Side-chain swaps in a minibinder against a bacterial peptidyl-prolyl cis-trans isomerase

The target is a bacterial peptidyl-prolyl cis-trans isomerase.

Target sequence: MKKLLLILMIGVVFMSCAKEDKVAVISTKFGNMIVEFYDDVAPMHVESFKILADEGYFNKTTFHRVIPGFVIQGGDPNSKDDDRMNDGTGGRAGKFFGIGREDDPASWNLPAEFNDKEHVKGTLSMARSSNPNSGSSQFFICHAATPQLNNQYTVFGQVIEGLEVIDQIVYVDTPRKQNPGYRGPDGDNPLEKVEMNVKLVKRSEAEKK

Starting binder sequence: QNDFPDTFEEFEEELAKLKALAEKSGDPEDMQEYEDIKKEYDIMRQNPDEDNPFYIFLLQNTNQAIIALRKKLQ

Structure prediction before any mutation:
């Protein structure tokens, strides 16, 4: 009886410590978005994002594709320069997860972690090519519910504070907004950069503001 | 130049060039990446919906994948 209670008490303590895991603060000129991670359903994606955030990998990258009623997308280091035409072509996973060449970090990708989390407003999900196992550093945040993405893209987090910042980002001016017939690769790339900085903080510190 | 293709014919030309580069590389992972890009393009080619932002989003993803793989193989 006492030994069984001690085992249960140890288990509860470990679960309580896990609840103090870090959140991401995505800072933009429109304000902050606070992101909670889904470690249990997308552990590799969450680990990769956290490694990249701690390296400063996302800092001064932009939301280089914004589509009202759909998504805002960012996290490409190629978006840091003035070349709008290469935005969306880059990124890597935060470590070697078995995809790519172990000795070539630029080649590192994430295996798919498709799960039952729905794509709703504020959902973080991993951008990819047609290969399901091509996740890297580029991610998107849903502006609206997009159920056609469910089980096709890896959901790994949720904006829990600053949902209105998504609205401010998604409606900035773009070439396609100015000219709906525009077909260039930068058509949904903001005319004025929307830079991000990403920092991992304890949840209690993010809530203090 | 890394132009965004305006027509299906232009996409098909870029895909043919990319196939040749993937074959020349001799790496089966490069060829698999090409095959995945081609599969996605073929689905979109059969079901065009150019007024749908989601269709345009997917087509842009395909073009970005072509550009990225071409740069890797050159």
């Amino acid at each position: 009886m006492k030994k069984l209670l001690l085992i249960l008490m140890i288990g509860v303590v470990f679960m309580s410590c896990a609840k103090e895991d870090k959140v991401a603060v995505i800072s933009t000129k429109f304000g902050n978005m606070i992101v909670e991670f889904y470690d249990d359903v997308a552990p590799m994606h969450v680990e990769s994002f956290k490694i990249l955030a701690d390296e400063g990998y996302f800092n001064k990258t932009t939301f280089h594709r914004v589509i009202p009623g759909f998504v805002i997308q960012g996290g490409d280091p190629n978006s840091k320069d003035d070349d709008r035409m290469n935005d969306g072509t880059g990124g890597r996973a935060g470590k070697f997860f078995g995809i790519g060449r172990e000795d070539d970090p630029a080649s590192w990708n994430l295996p798919a972690e498709f799960n039952d989390k729905e794509h709703v407003k504020g959902t973080l999900s991993m951008a990819r090519s047609s290969n399901p196992n091509s996740g890297s550093s580029q991610f998107f945040i849903c502006h609206a519910a997009t159920p056609q993405l469910n089980n096709q893209y890896t959901v790994f987090g949720q904006v829990i504070e600053g949902l209105e910042v998504i609205d401010q980002i998604v409606y900035v001016d773009t070439p396609r907004k100015q000219n709906p017939g525009y077909r260039g690769p930068d058509g949904d790339n903001p005319l004025e950069k929307v830079e991000m900085n990403v920092k991992l903080v304890k949840r209690s510190e993010a809530e203090k503001k | 130049q890394n132009d965004f293709p305006d027509t299906f014919e232009e996409f098909e030309e870029e895909l043919a060039k990319l196939k040749a580069l993937a074959e020349k590389s001799g790496d089966p992972e490069d060829m698999q990446e090409y095959e995945d890009i081609k599969k996605e393009y073929d689905i979109m080619r059969q079901n065009p919906d150019e007024d749908n932002p989601f269709y345009i989003f997917l087509l842009q993803n395909t073009n970005q994948a072509i550009i990225a793989l071409r740069k890797k193989l050159q």

Nothing here is measured; all structures and effects on binding are computed predictions.

1. Glu40Arg/Glu50Gln alters the starting binder, the initial template. Its Glu40, in helix 2, rests against target Ser130, while its loop residue Glu50 grazes target Arg183. Were the binder to take on both swaps, the predicted result would be weaker binding, so the template stands. The mutant cannot be placed reliably on the target. Added positive charge may suit this arginine-bearing surface poorly, but neither swap is tested alone.

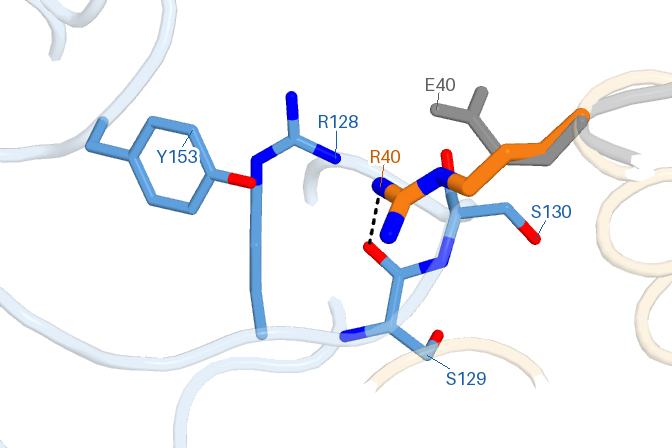
Glu40Arg near target Arg128, Ser129 and Ser130, with the old side chain gray, the new one orange and target residues blue. Throughout, dashed lines are the polar contacts of just the one model drawn; the text goes by what most predictions agree on, which may be fewer bonds.

2. Phe54Tyr adds a hydroxyl to a helix 3 ring that lies against target Phe70, Gln148 and Leu149. The predicted binding verdict is steady, and the template keeps Phe54. Tyrosine meets the same partners, suggesting that the ring does the work and the hydroxyl is simply tolerated.

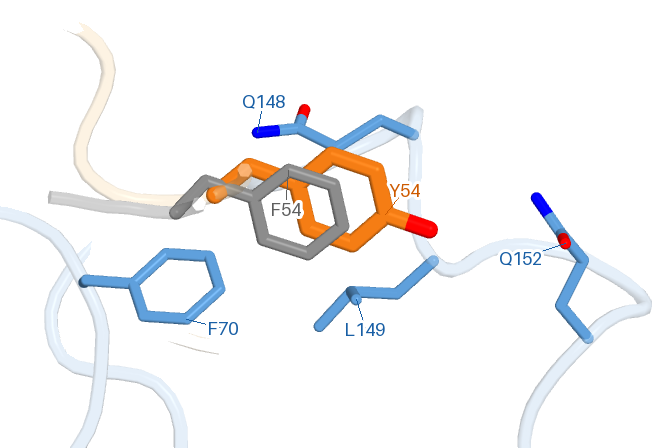
Phe54Tyr beside target Phe70, Gln148 and Leu149.

3. Glu50Asp/Phe54Met shortens the binder's acid near target Arg183 and replaces its ring beside target Phe70, Gln148 and Leu149. For this mutant, modelled association is on par with the template, which is retained. Asp50 forms a salt bridge with Arg183, and Met54 keeps the ring's partners. A flexible hydrophobic chain apparently can serve here, although opposing effects of the swaps could cancel.

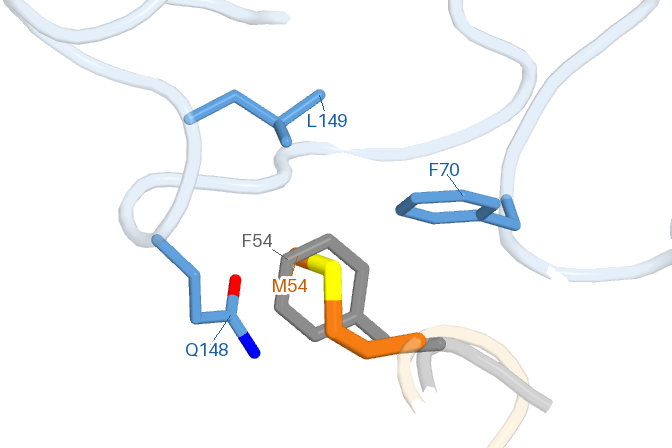
Phe54Met beside target Phe70, Gln148 and Leu149.

4. Glu40Ile/Ile67Arg replaces the binder's glutamate against target Ser130 and a helix 3 isoleucine that brushes target Thr89. Were the binder to adopt the pair, binding would be expected to weaken, and neither swap is kept. No dependable bound arrangement emerges. Losing Glu40 is common to this mutant and mutant 1, which hints at its value without isolating it.

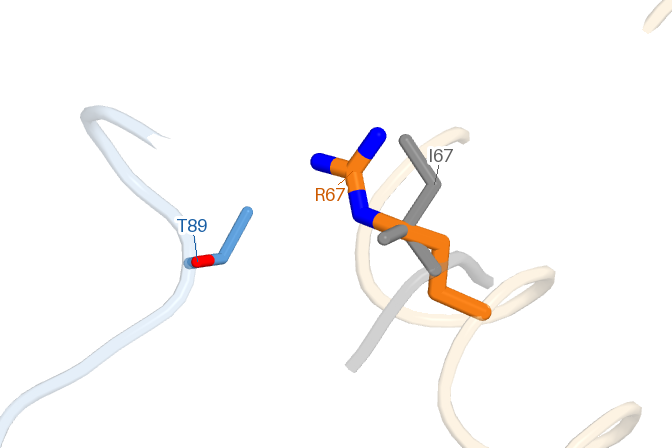
Binder swap Ile67Arg near target Thr89.

5. Asp27Gln/Glu50Tyr changes two binder loop residues: Asp27 forms a salt bridge with target Arg101, and Glu50 skims target Arg183. The computed verdict is steady binding, leaving the template unchanged. Gln27 has no lasting partner, Tyr50 leans on Arg183, and binder Asp36 loses a backbone hydrogen bond with target Ser130. Either the lost interactions matter little or the new packing offsets them.

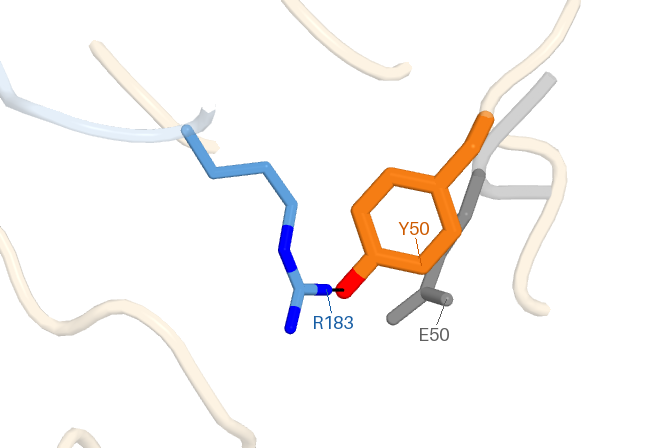
Glu50Tyr beside target Arg183.

6. Asn63Arg lengthens a helix 3 residue that has no regular contact with the target. For this mutant, predicted association is favored over the template, and it becomes the new template. Arg63 lies along target Arg183 and hydrogen-bonds to its backbone, while binder Asp6 gains a salt bridge with the same arginine. These gains seem to outweigh both the closeness of like charges and the loss of contacts from binder Gln60 to target Arg65 and binder Gln64 to target Gly88.

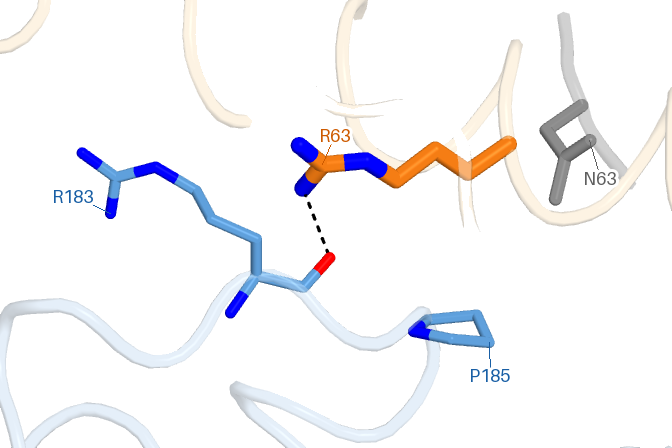
Asn63Arg beside target Arg183 and Pro185.

7. Lys71Glu reverses a charge in helix 3, at a position without a consistent target partner. Were the binder to take it on, predicted binding would stay about the same, so Lys71 remains. Glu71 also finds no partner, which probably explains the indifference. The close approach of charges between binder Arg63 and target Arg183 disappears without evident benefit.

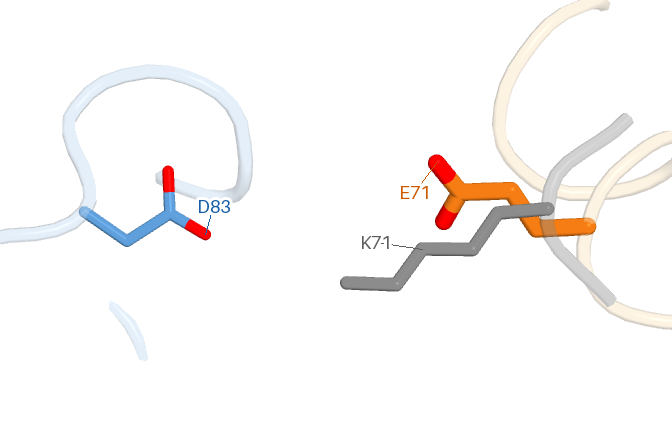
Lys71Glu with target Asp83.

8. Asn2Phe/Phe54Arg changes a binder loop residue that lightly meets target Met85, along with the ring against target Phe70, Gln148 and Leu149. The predicted verdict is much worse binding, and the pair is dropped. The complex is too uncertain to yield contacts. Placing a charge against a largely hydrophobic patch is a plausible cost, though Asn2Phe may contribute.

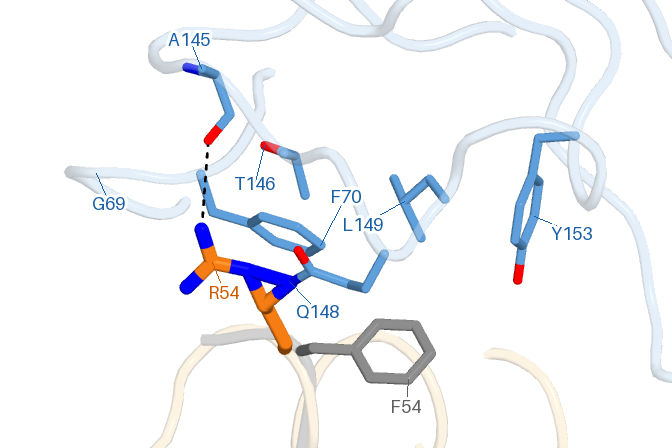
Phe54Arg among target Phe70, Gln148, Leu149 and Tyr153.

9. Leu58Trp enlarges a helix 3 residue that just reaches target Tyr153. For this mutant, modelled association is disfavored relative to the template, and Leu58 stays. There is no trustworthy placement to inspect, but the bulky indole may not fit the space that leucine occupies.

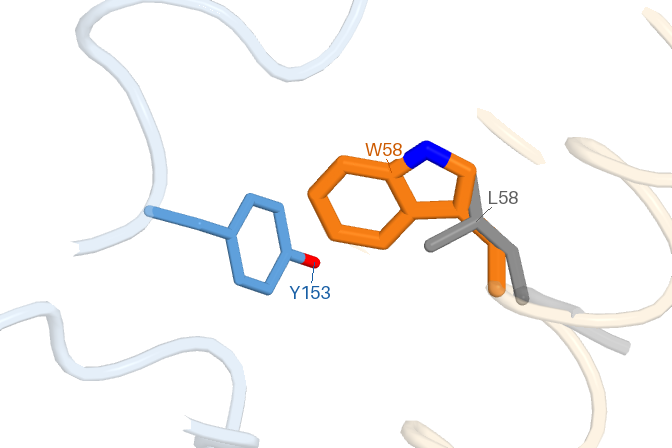
Leu58Trp near target Tyr153.

10. Asp36Phe/Phe54Tyr replaces a helix 2 aspartate that has a backbone hydrogen bond with target Ser130, and revisits the ring against target Phe70, Gln148 and Leu149. Were the binder to take on both, the predicted result would be a large improvement in binding, and both enter the template. Phe36 spreads across target Ser130, Asn131 and Pro132, while Tyr54 keeps the old partners. Binder Glu33 gains a hydrogen bond to Asn131, and binder Phe4 leaves target Gly184. Since Phe54Tyr alone is neutral in mutant 2, Phe36 probably supplies the gain, its broad face suiting a proline-containing loop.

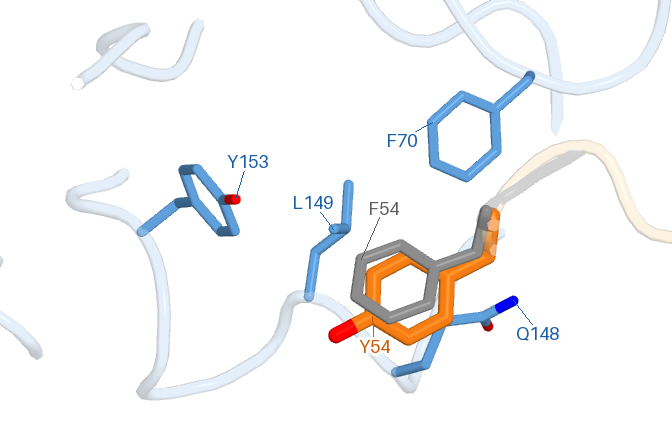
Phe54Tyr with target Phe70, Gln148, Leu149 and Tyr153.

11. Leu59Asn puts a polar amide in helix 3, where the leucine makes no sustained contact with the target. The computed verdict is sharply worsened binding, so the template keeps Leu59. Asn59 likewise has no target partner, yet the binder shifts on the target. Direct contacts do not explain the loss; leucine may support the binder's own fold and so position the helix.

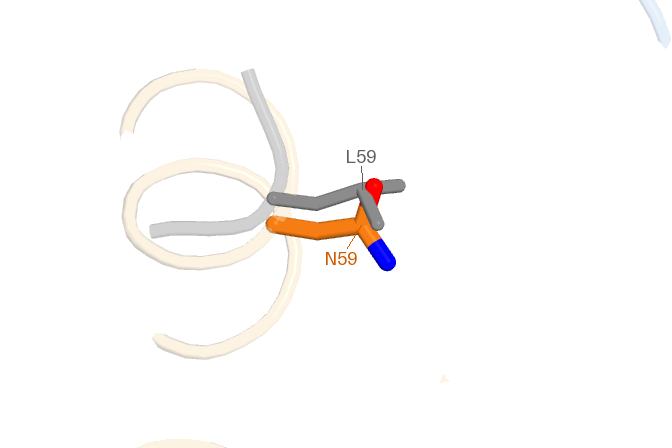
Leu59Asn, with no target residue close enough to draw.

12. Asn47Tyr places an aromatic ring at a binder loop position with no persistent target contact. For this mutant, predicted association is favored over the template, and the swap is carried forward. Tyr47 only brushes target Gln148. Elsewhere, binder Ile56 settles against target Arg176, binder Gln60 meets target Pro185, and binder Phe57 regains a backbone hydrogen bond with target Arg65 seen in the starting complex. The benefit may therefore be indirect, through better seating of helix 3.

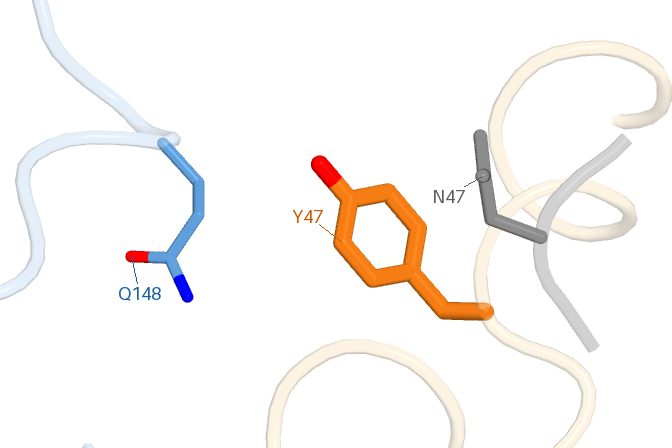
Asn47Tyr near target Gln148.

13. Phe57Tyr adds a hydroxyl to the helix 3 ring nestled among target Arg65, Ile67, Phe70, Val71 and Tyr153. Were the binder to accept it, binding would be expected to weaken, so Phe57 is retained. Tyr57 loses touch with Val71 and Tyr153 and lacks the backbone bond with Arg65. Binder Gln60 trades target Pro185 for a hydrogen bond to the backbone of target Gly184. This largely hydrophobic pocket seems to accommodate a hydroxyl poorly.

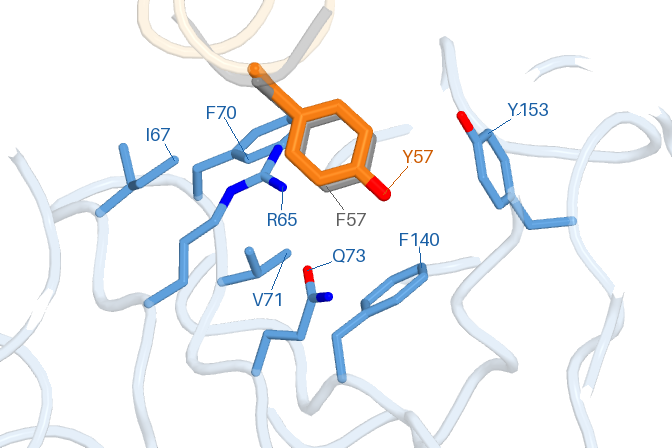
Phe57Tyr among target Arg65, Ile67, Phe70, Val71 and Tyr153.

14. Glu33Arg/Gln60Tyr replaces the helix 2 glutamate hydrogen-bonded to target Asn131 and the helix 3 glutamine against target Pro185. The predicted verdict is far weaker binding, and the template stands. Arg33 holds no target partner, and Tyr60 lies against target Arg65 instead of Pro185. The lost hydrogen bond, the charge reversal or the added bulk could each be responsible.

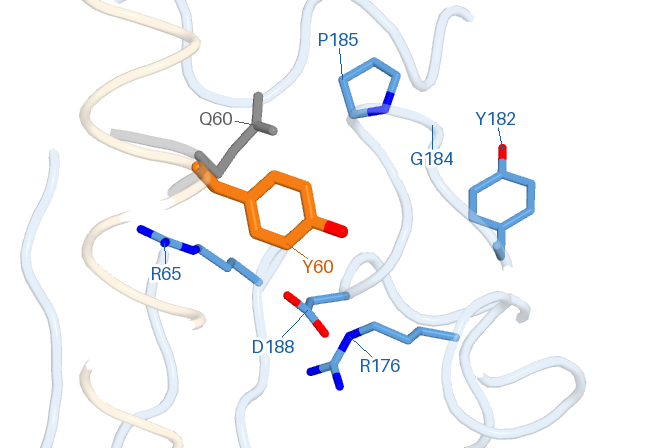
Gln60Tyr among target Arg65, Arg176, Pro185 and Asp188.

15. Ile43Val trims a helix 2 side chain that does not consistently reach the target. For this mutant, computed association is on par with the template, which keeps Ile43. Valine also stays clear of the target, and its similar branched shape probably preserves any role within the binder.

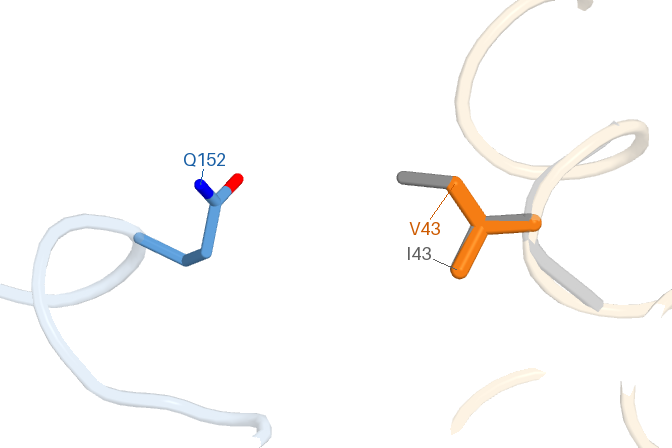
Ile43Val with target Gln152.

16. Phe57Asn substitutes a small amide for the binder's ring among target Arg65, Ile67, Phe70, Val71 and Tyr153. Were the binder to take it on, the predicted result would be a large loss of binding, and it is not kept. Asn57 hydrogen-bonds to Arg65 and Tyr153 but retains packing only with Phe70. Binder Glu50 loses a salt bridge with target Arg183, and binder Ile56 and Gln60 part from target Arg176 and Pro185. Polar bonds apparently cannot replace a well-filled hydrophobic pocket.

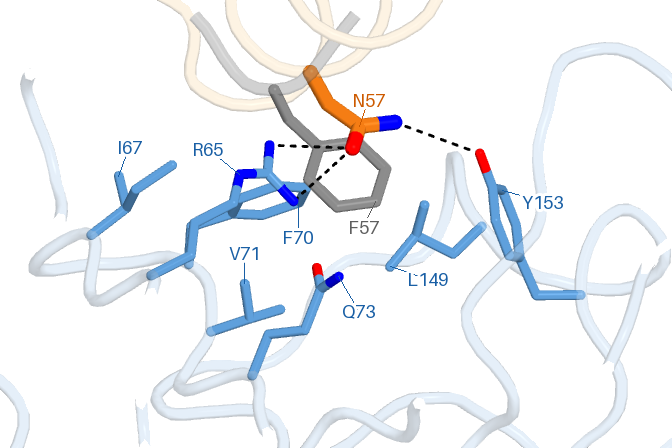
Phe57Asn among target Arg65, Ile67, Phe70, Val71 and Tyr153.

The best design overall is mutant 12, which carries Asp36Phe/Asn47Tyr/Phe54Tyr/Asn63Arg. It is predicted to bind far better than the starting binder, and its interface is modelled with confidence.

Final binder sequence: QNDFPDTFEEFEEELAKLKALAEKSGDPEDMQEYEFIKKEYDIMRQYPDEDNPYYIFLLQNTRQAIIALRKKLQ

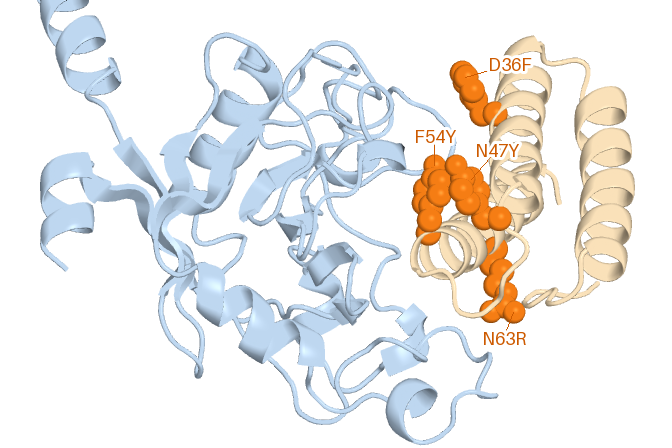
The final complex, with the target pale blue, the binder pale orange and side chains that differ from the start as orange spheres.

The predictions favor a binder that presents hydrophobic side chains from helix 3 around target Phe70. Binder position 57 prefers phenylalanine to tyrosine or asparagine, whereas position 54 accepts phenylalanine, tyrosine and apparently methionine. Nearby, binder Asn61 hydrogen-bonds to target Arg65, though no swap tests its importance.

Around this center, the predictions favor an aromatic ring at binder position 36 against the target's Ser130 to Pro132 loop, flanked by the binder's hydrogen-bonding Glu33 and Glu40. At target Arg183, they favor a binder arginine at position 63 that reaches the backbone, with binder Asp6 and Glu50 pairing with the target's charge. Tyrosine at binder position 47 and leucine at 59 appear to help indirectly.

The swaps to avoid in the binder are polar replacements at 57 or 59 and tryptophan at 58. On the less certain evidence of paired swaps, the predictions also discourage arginine at 54, removal of Glu40, and Glu33Arg combined with Gln60Tyr.